The target is an acyl carrier protein from Actinomycetes.

Target sequence: MNGQRKGNPVSAEITLNTSELRELVADTLDVESSALTDDALFIEELGVDSVVALELAVTLEQRYGIRIPEEELVELRTFPDIRDLLSRKLGG

Starting binder sequence: PNSRMSREELEEYIEKFKEVAKFLMERGDSEETIERILRILLYWDGVDDEDVEEIAREVMERI

Predicted starting complex, target first:
Amino acid sequence: MNGQRKGNPVSAEITLNTSELRELVADTLDVESSALTDDALFIEELGVDSVVALELAVTLEQRYGIRIPEEELVELRTFPDIRDLLSRKLGG
Amino acid sequence: PNSRMSREELEEYIEKFKEVAKFLMERGDSEETIERILRILLYWDGVDDEDVEEIAREVMERI
């Protein structure tokens, strides 16, 4: 007879998969994944509208359970910026 | 500076950003935070400072 084990609630383990993240970003920005090179600037080079960039930030908050305050929004210009922000928020 | 918006362009921006502000308000952002976000977005779009001030003011008055 197995006893019931009482455990603390744990945060869902949310880990960063770069390929999955790239697909999410490309889909949200409505660009091809191949266009998301590490050097591609979302607004200046890929033509992403500022409202769509905000939508991406909101999507990331919901998907990964994080908060992106407005001070950090200004940092998100390329795909590596997003990857690095999420790595910091999720503990690496 | 030389790219000040026409009245029609301003209204289009005001209507678009009013919807953004309503979304942010519904999720619980303060009016101060909403206004700061609107200014960031307008800056990203390259909107001249004087038009930024007018759009932000009009949006916050209408929500």

Every structure and effect reported here rests on computational prediction rather than measurement.

Applied to the starting binder in the first trial, R27→G/R36→E/I40→L is predicted to be highly detrimental to binding. Originally, binder R27 and R36 form salt bridges with target E61 and E70, while I40 rests against target E70 and V74. The variant cannot be placed reliably on the target. Removing one positive charge and reversing another beside glutamates is a plausible cause, but the three mutations cannot be judged separately.

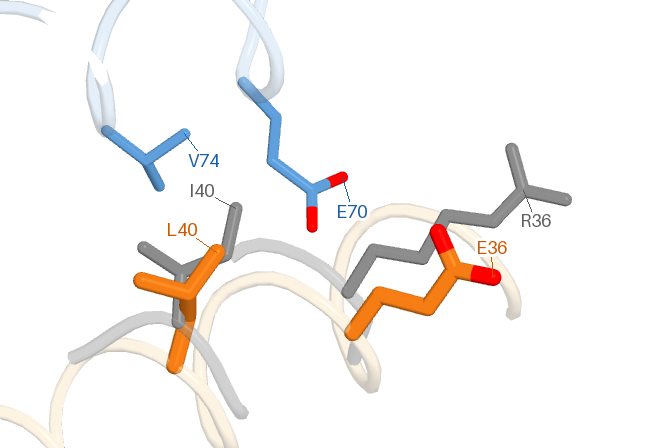
Binder I40→L and R36→E near target E70 and V74, with old side chains in gray, new ones in orange and target residues in blue. The close-ups each come from a single predicted structure, whose polar contacts are dashed; some don't hold up in repeat predictions, and the text doesn't count them.

Should R27→M/L41→F/D45→S be adopted, the target is expected to be held far more weakly. Methionine cannot reproduce the salt bridge to target E61. The other mutations replace two residues on the binder's second helix that hydrogen-bond to target S50, L41 through the backbone. No dependable model of the complex emerges, so the new contacts are unknown.

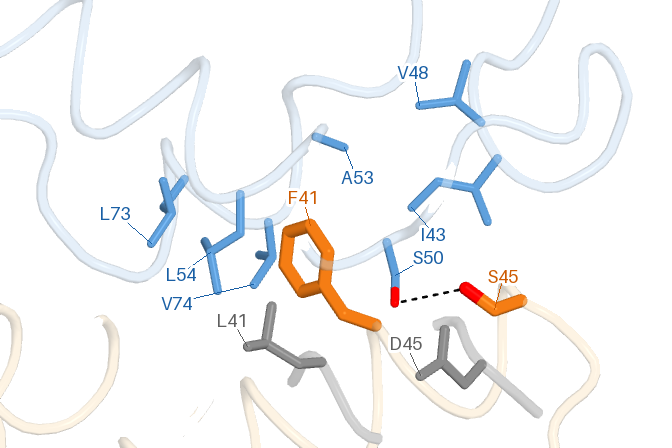
Binder L41→F and D45→S among target residues including I43, S50, A53 and L54.

Predicted affinity after T33→D stands far below that of the running best, still the starting design. Binder T33, on the second helix, only grazes target E70, and aspartate makes no lasting contact, although binder D45 gains a hydrogen bond to the backbone of target S50. So little contact is lost that repulsion between the new carboxylate and target E70 seems the likelier explanation.

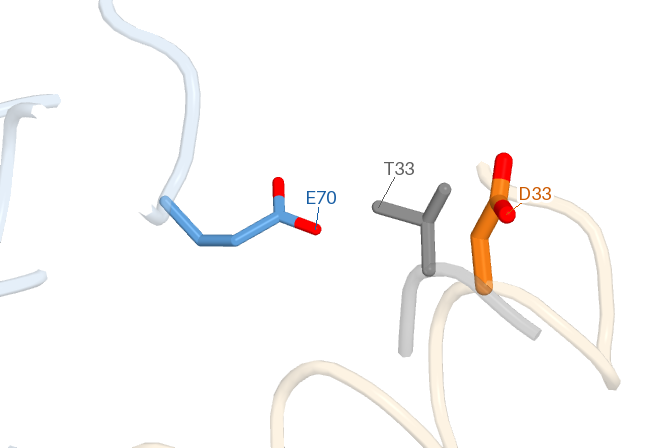
Binder T33→D beside target E70.

The single mutation I40→N is predicted to be very harmful to binding. Binder I40 lies against target E70 and V74, whereas asparagine offers only a hydrogen bond to E70. The salt bridge from binder K16 to target D49 also disappears. An amide is costly to remove from water, and its hydrogen bond apparently does not repay the lost nonpolar packing.

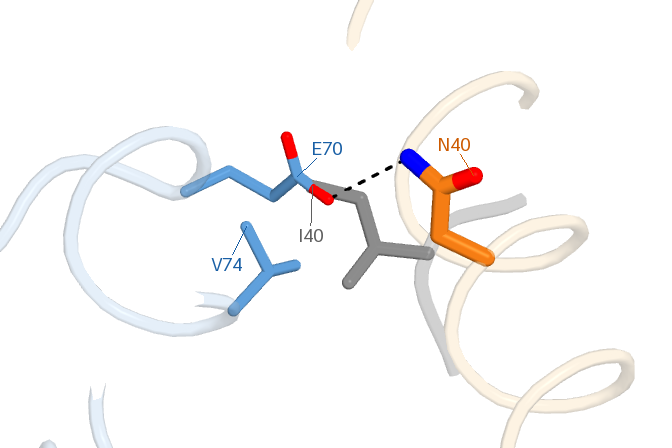
Binder I40→N with target E70 and V74.

With R27→Y/T33→Y/W44→I in place, the target is predicted to be held more weakly. Binder Y27 trades the salt bridge with target E61 for a hydrogen bond and touches target V58 and Q62, while binder Y33 meets target E70. Binder W44 spans target I43, S50, A53, L73 and V74, but the smaller isoleucine misses A53 and L73. Poorer coverage of this patch may outweigh the tyrosine contacts, though the trial does not isolate it.

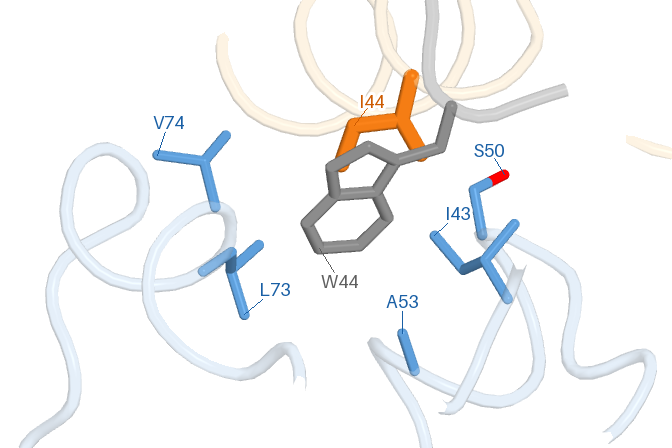
Binder W44→I with target I43, S50, A53, L73 and V74.

Computed affinity after R36→N stands above that of the running best. On the binder's second helix, the arginine's salt bridge to target E70 gives way to a hydrogen bond and close packing with the same residue. Binder I37 now reaches target L73, although binder R27 comes near the like-charged target R67. The shorter side chain may let the helix settle more snugly while still giving the glutamate a polar partner. This mutation is carried forward.

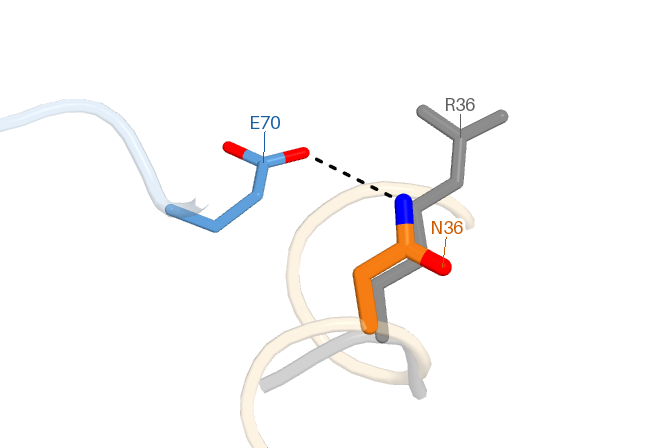
Binder R36→N beside target E70.

Applied to the new running best, W44→Y is predicted to be strongly detrimental to binding. Tyrosine keeps the contact with target I43, reaches target R77 and hydrogen-bonds to the backbone of target V74. It gives up the tryptophan's packing against target S50, A53, L73 and V74. This suggests that aromatic character is not enough, and that the breadth and shape of the indole suit this largely nonpolar patch.

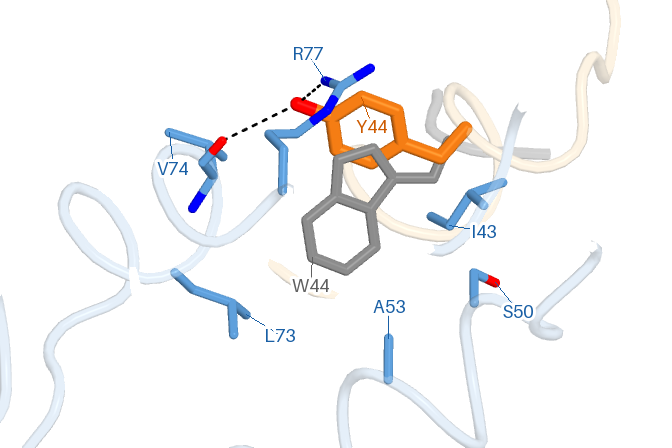
Binder W44→Y with target I43, S50, A53, L73, V74 and R77.

Should D29→E be adopted, the target is expected to be held about equally tightly. Binder D29 sits in the loop between the first two helices and forms a salt bridge with target R67. Glutamate preserves that pairing, so the loop seems able to accommodate an extra methylene group. The running best keeps D29.

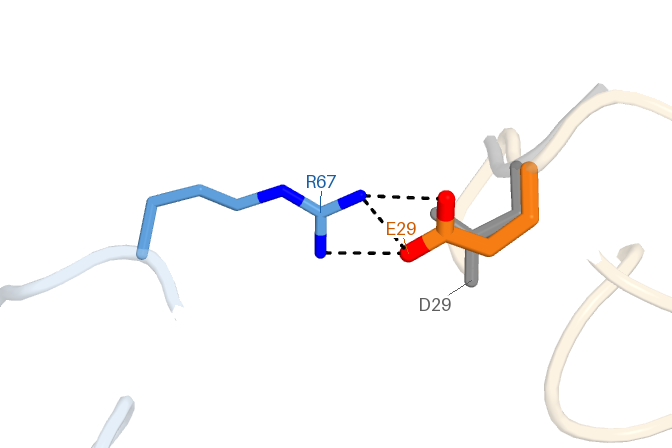
Binder D29→E beside target R67.

Modelled affinity after I37→A falls far below that of the running best. From the second helix, binder I37 touches target L54, E70 and L73, while alanine reaches only E70. Binder F17 and V20 also lose their hold on target V51, and binder D29 approaches the like-charged target E70. The isoleucine therefore appears both to supply nonpolar contact and to help seat the first helix.

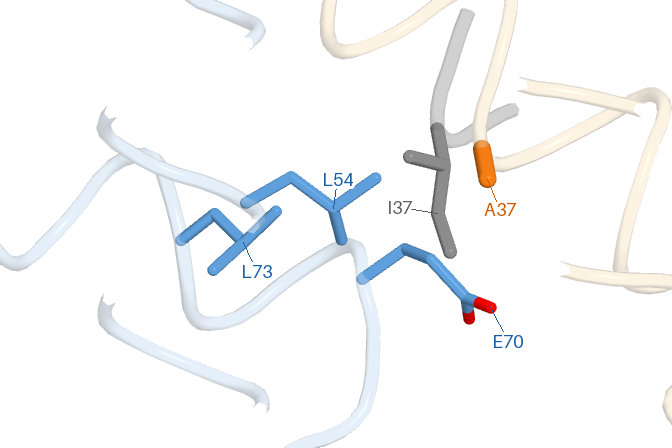
Binder I37→A with target L54, E70 and L73.

The combination D29→W/L41→N/D45→Q is predicted to be severely detrimental to binding. It removes the binder's charged partner for target R67, makes a polar residue of the leucine lying against target S50 and L54, and alters a hydrogen-bonding partner of S50. Any of these could matter, but the modelled arrangement is too uncertain to show which.

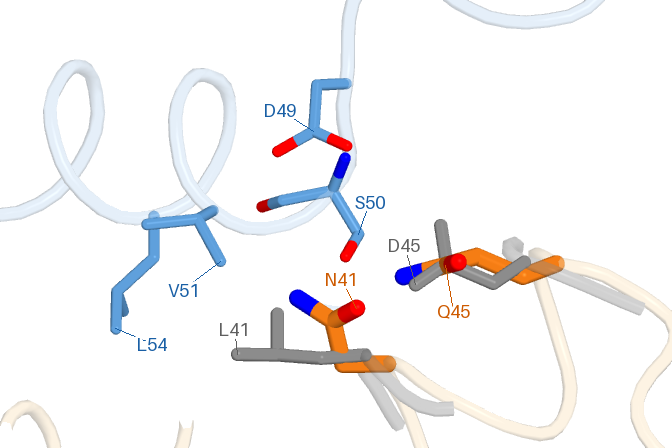
Binder L41→N and D45→Q, laid onto the earlier design's pose, with target D49, S50, V51 and L54.

If F17→I/L41→F/D45→E is adopted, the predicted hold on the target becomes much weaker. The binder shifts, and its I17 scarcely reaches target V51, which F17 contacted. Binder E45 hydrogen-bonds to target S50 and touches target I43 and D49. Binder F41 spreads across the patch used by W44, which loses target S50, A53 and L73. The two rings may be competing for one site, so a residue's new contacts can come at a neighbour's expense.

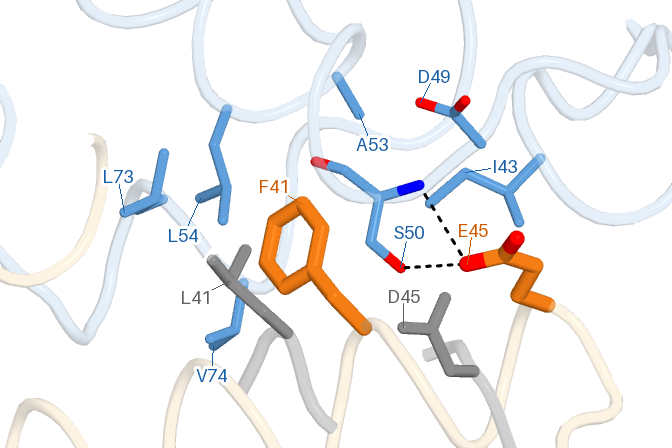
Binder L41→F and D45→E with target I43, D49, S50, A53, L54, L73 and V74.

Predicted affinity after W44→E stands below that of the running best. Glutamate retains only the contact with target I43, losing target S50, A53, L73 and V74. A small, charged side chain is presumably a poor substitute for an indole on such a surface. The contacts do not explain why it fares less badly than tyrosine.

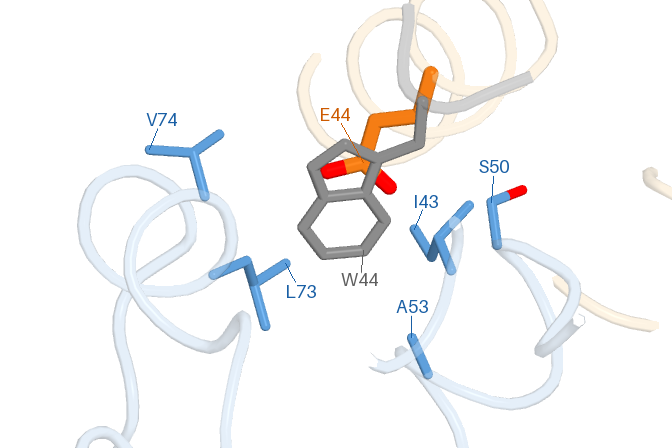
Binder W44→E with target I43, S50, A53, L73 and V74.

Applied to this binder, E31→D is predicted to be roughly neutral for binding. Position 31 lies early in the binder's second helix, and neither side chain makes a persistent contact with the target. Shortening it while keeping its charge probably changes little that the target encounters. The mutation is not kept.

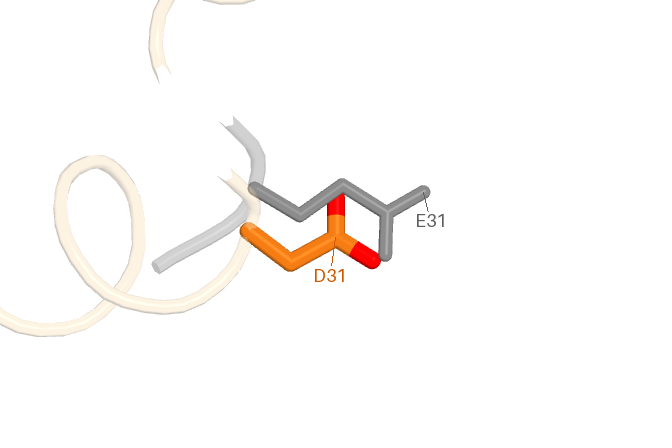
Binder E31→D, with no target residue near enough to be drawn.

Should D29→L be adopted, the target is expected to be held far more weakly. Leucine is similar in shape to aspartate but cannot form the salt bridge to target R67, and the variant finds no well-defined position on the target. Since glutamate is tolerated here, the negative charge seems to be what matters, whether for that pairing or for the conformation of the binder's loop.

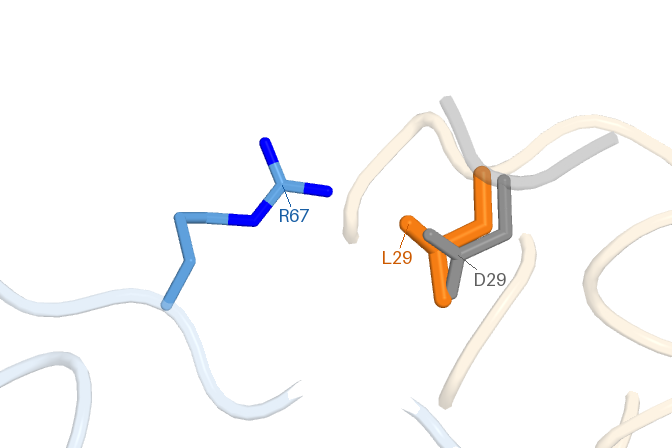
Binder D29→L beside target R67.

Computed affinity after F23→W/R27→F/I37→M lies far below that of the running best. Binder W23 keeps the contact with target V58 and adds target L54 and E55. Binder F27 touches target R5 and V58 but forfeits the salt bridge to target E61, and binder M37 retains target E70 while losing L54 and L73. That last loss echoes I37→A and may contribute, although no single mutation can be blamed.

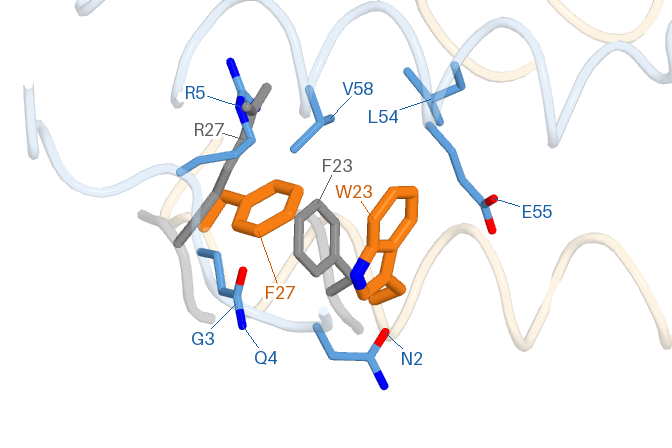
Binder F23→W and R27→F among target residues including R5, L54, E55 and V58.

Taken together, V20→L/I37→H/I40→A is predicted to be highly damaging to binding. In the running best, V20 meets target V51, while I37 and I40 between them cover target L54, E70, L73 and V74. The variant yields no trustworthy complex to inspect. Replacing the isoleucines with a more polar residue and a smaller one probably erodes their packing, consistent with the single mutations at those positions.

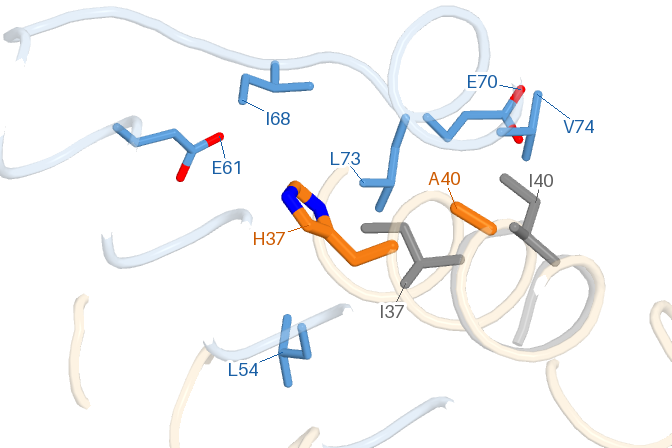
Binder I37→H and I40→A among target residues including L54, E70, L73 and V74.

With F23→M/L41→K/D45→P, the target is predicted to be held much more weakly. Binder M23 still touches target V58, but K41 loses the leucine's contacts with target S50 and L54. Binder P45 lies against target I43 and E44 instead of hydrogen-bonding to S50. The binder moves, and its W44 leaves target I43, S50 and A53. A charge at a nonpolar site and a proline in a helix could each drive this rearrangement.

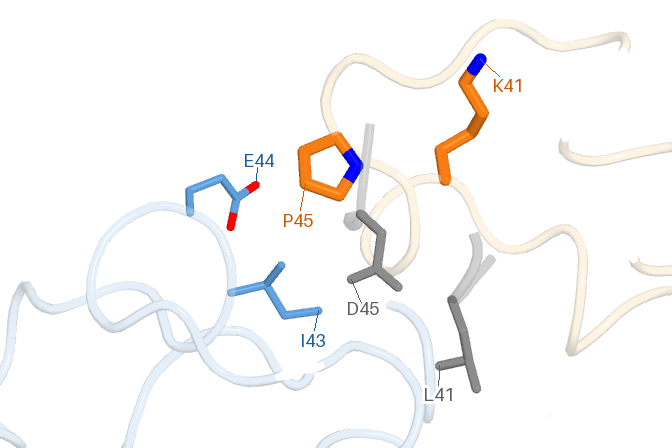
Binder D45→P and L41→K near target I43 and E44, with the old binder laid onto the new pose.

Predicted affinity after Y13→F/E19→P/T33→S stands above that of the running best. Binder T33 rests against target E70 at this stage, and serine replaces that contact with a hydrogen bond. Binder L41 loses its backbone hydrogen bond to target S50. Positions 13 and 19, on the binder's first helix, make no sustained target contact before or after. The serine's bond is an attractive explanation, but the other mutations could act through the helix itself. All three are carried forward.

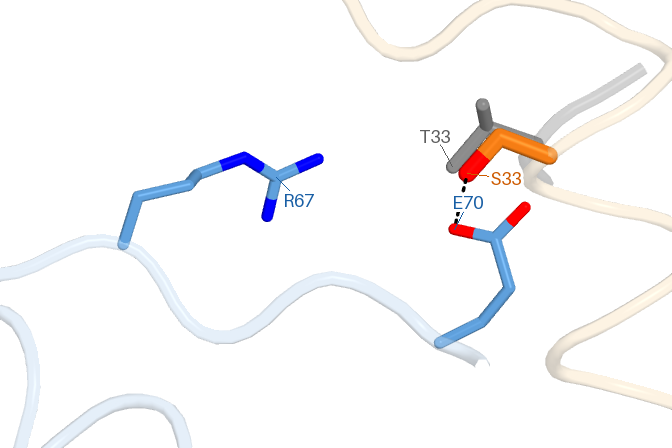
Binder T33→S with target R67 and E70.

Applied to this updated binder, F17→L/S33→M/L41→P is predicted to be strongly detrimental to binding. Binder L17 still meets target V51, but M33 loses the hydrogen bond to target E70. Binder P41 keeps target S50 and L54, adding V51 and a backbone hydrogen bond to S50, while binder W44 loses target L73. The missing serine and distortion of the second helix by proline are both possible causes. These mutations are discarded.

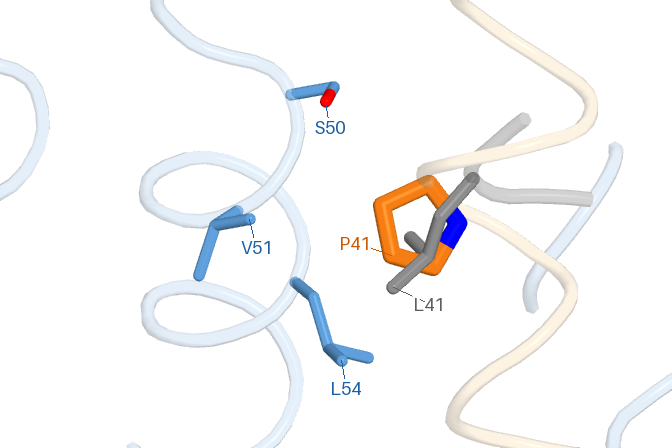
Binder L41→P with target S50, V51 and L54.

The best design overall carries Y13→F/E19→P/T33→S/R36→N. It is predicted to bind far better than the starting binder, and its interface is modelled with confidence.

Final binder sequence: PNSRMSREELEEFIEKFKPVAKFLMERGDSEESIENILRILLYWDGVDDEDVEEIAREVMERI

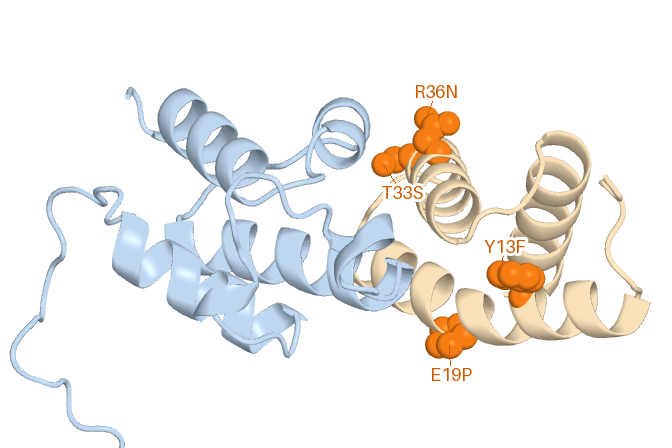
The whole final complex, with the target in pale blue, the binder in pale orange and side chains that differ from the start as orange spheres.

For this target, the predictions favor a binder whose second helix presents well-fitted nonpolar side chains. Binder W44 covers target I43, S50, A53, L73 and V74, binder I37 meets target L54, and binder I40 meets target E70, L73 and V74. Single mutations support all three choices. Binder L41 adds packing against target S50 and L54, although it was changed only in combinations. The same caution applies to the first helix, where F17 and V20 meet target V51, F23 meets target V58 and R27 pairs with target E61. Binder K16, which pairs with target D49, was never varied.

Around this core, the predictions favor small, neutral hydrogen-bond donors facing target E70, as binder S33 and N36 provide, and an acidic residue at binder position 29, where it can pair with target R67. They disfavor placing a negative charge beside target E70, shrinking the central nonpolar residues or making them polar, and replacing the tryptophan, even with tyrosine. More tentatively, they argue against a bulky ring at binder position 41 and against proline at 41 or 45.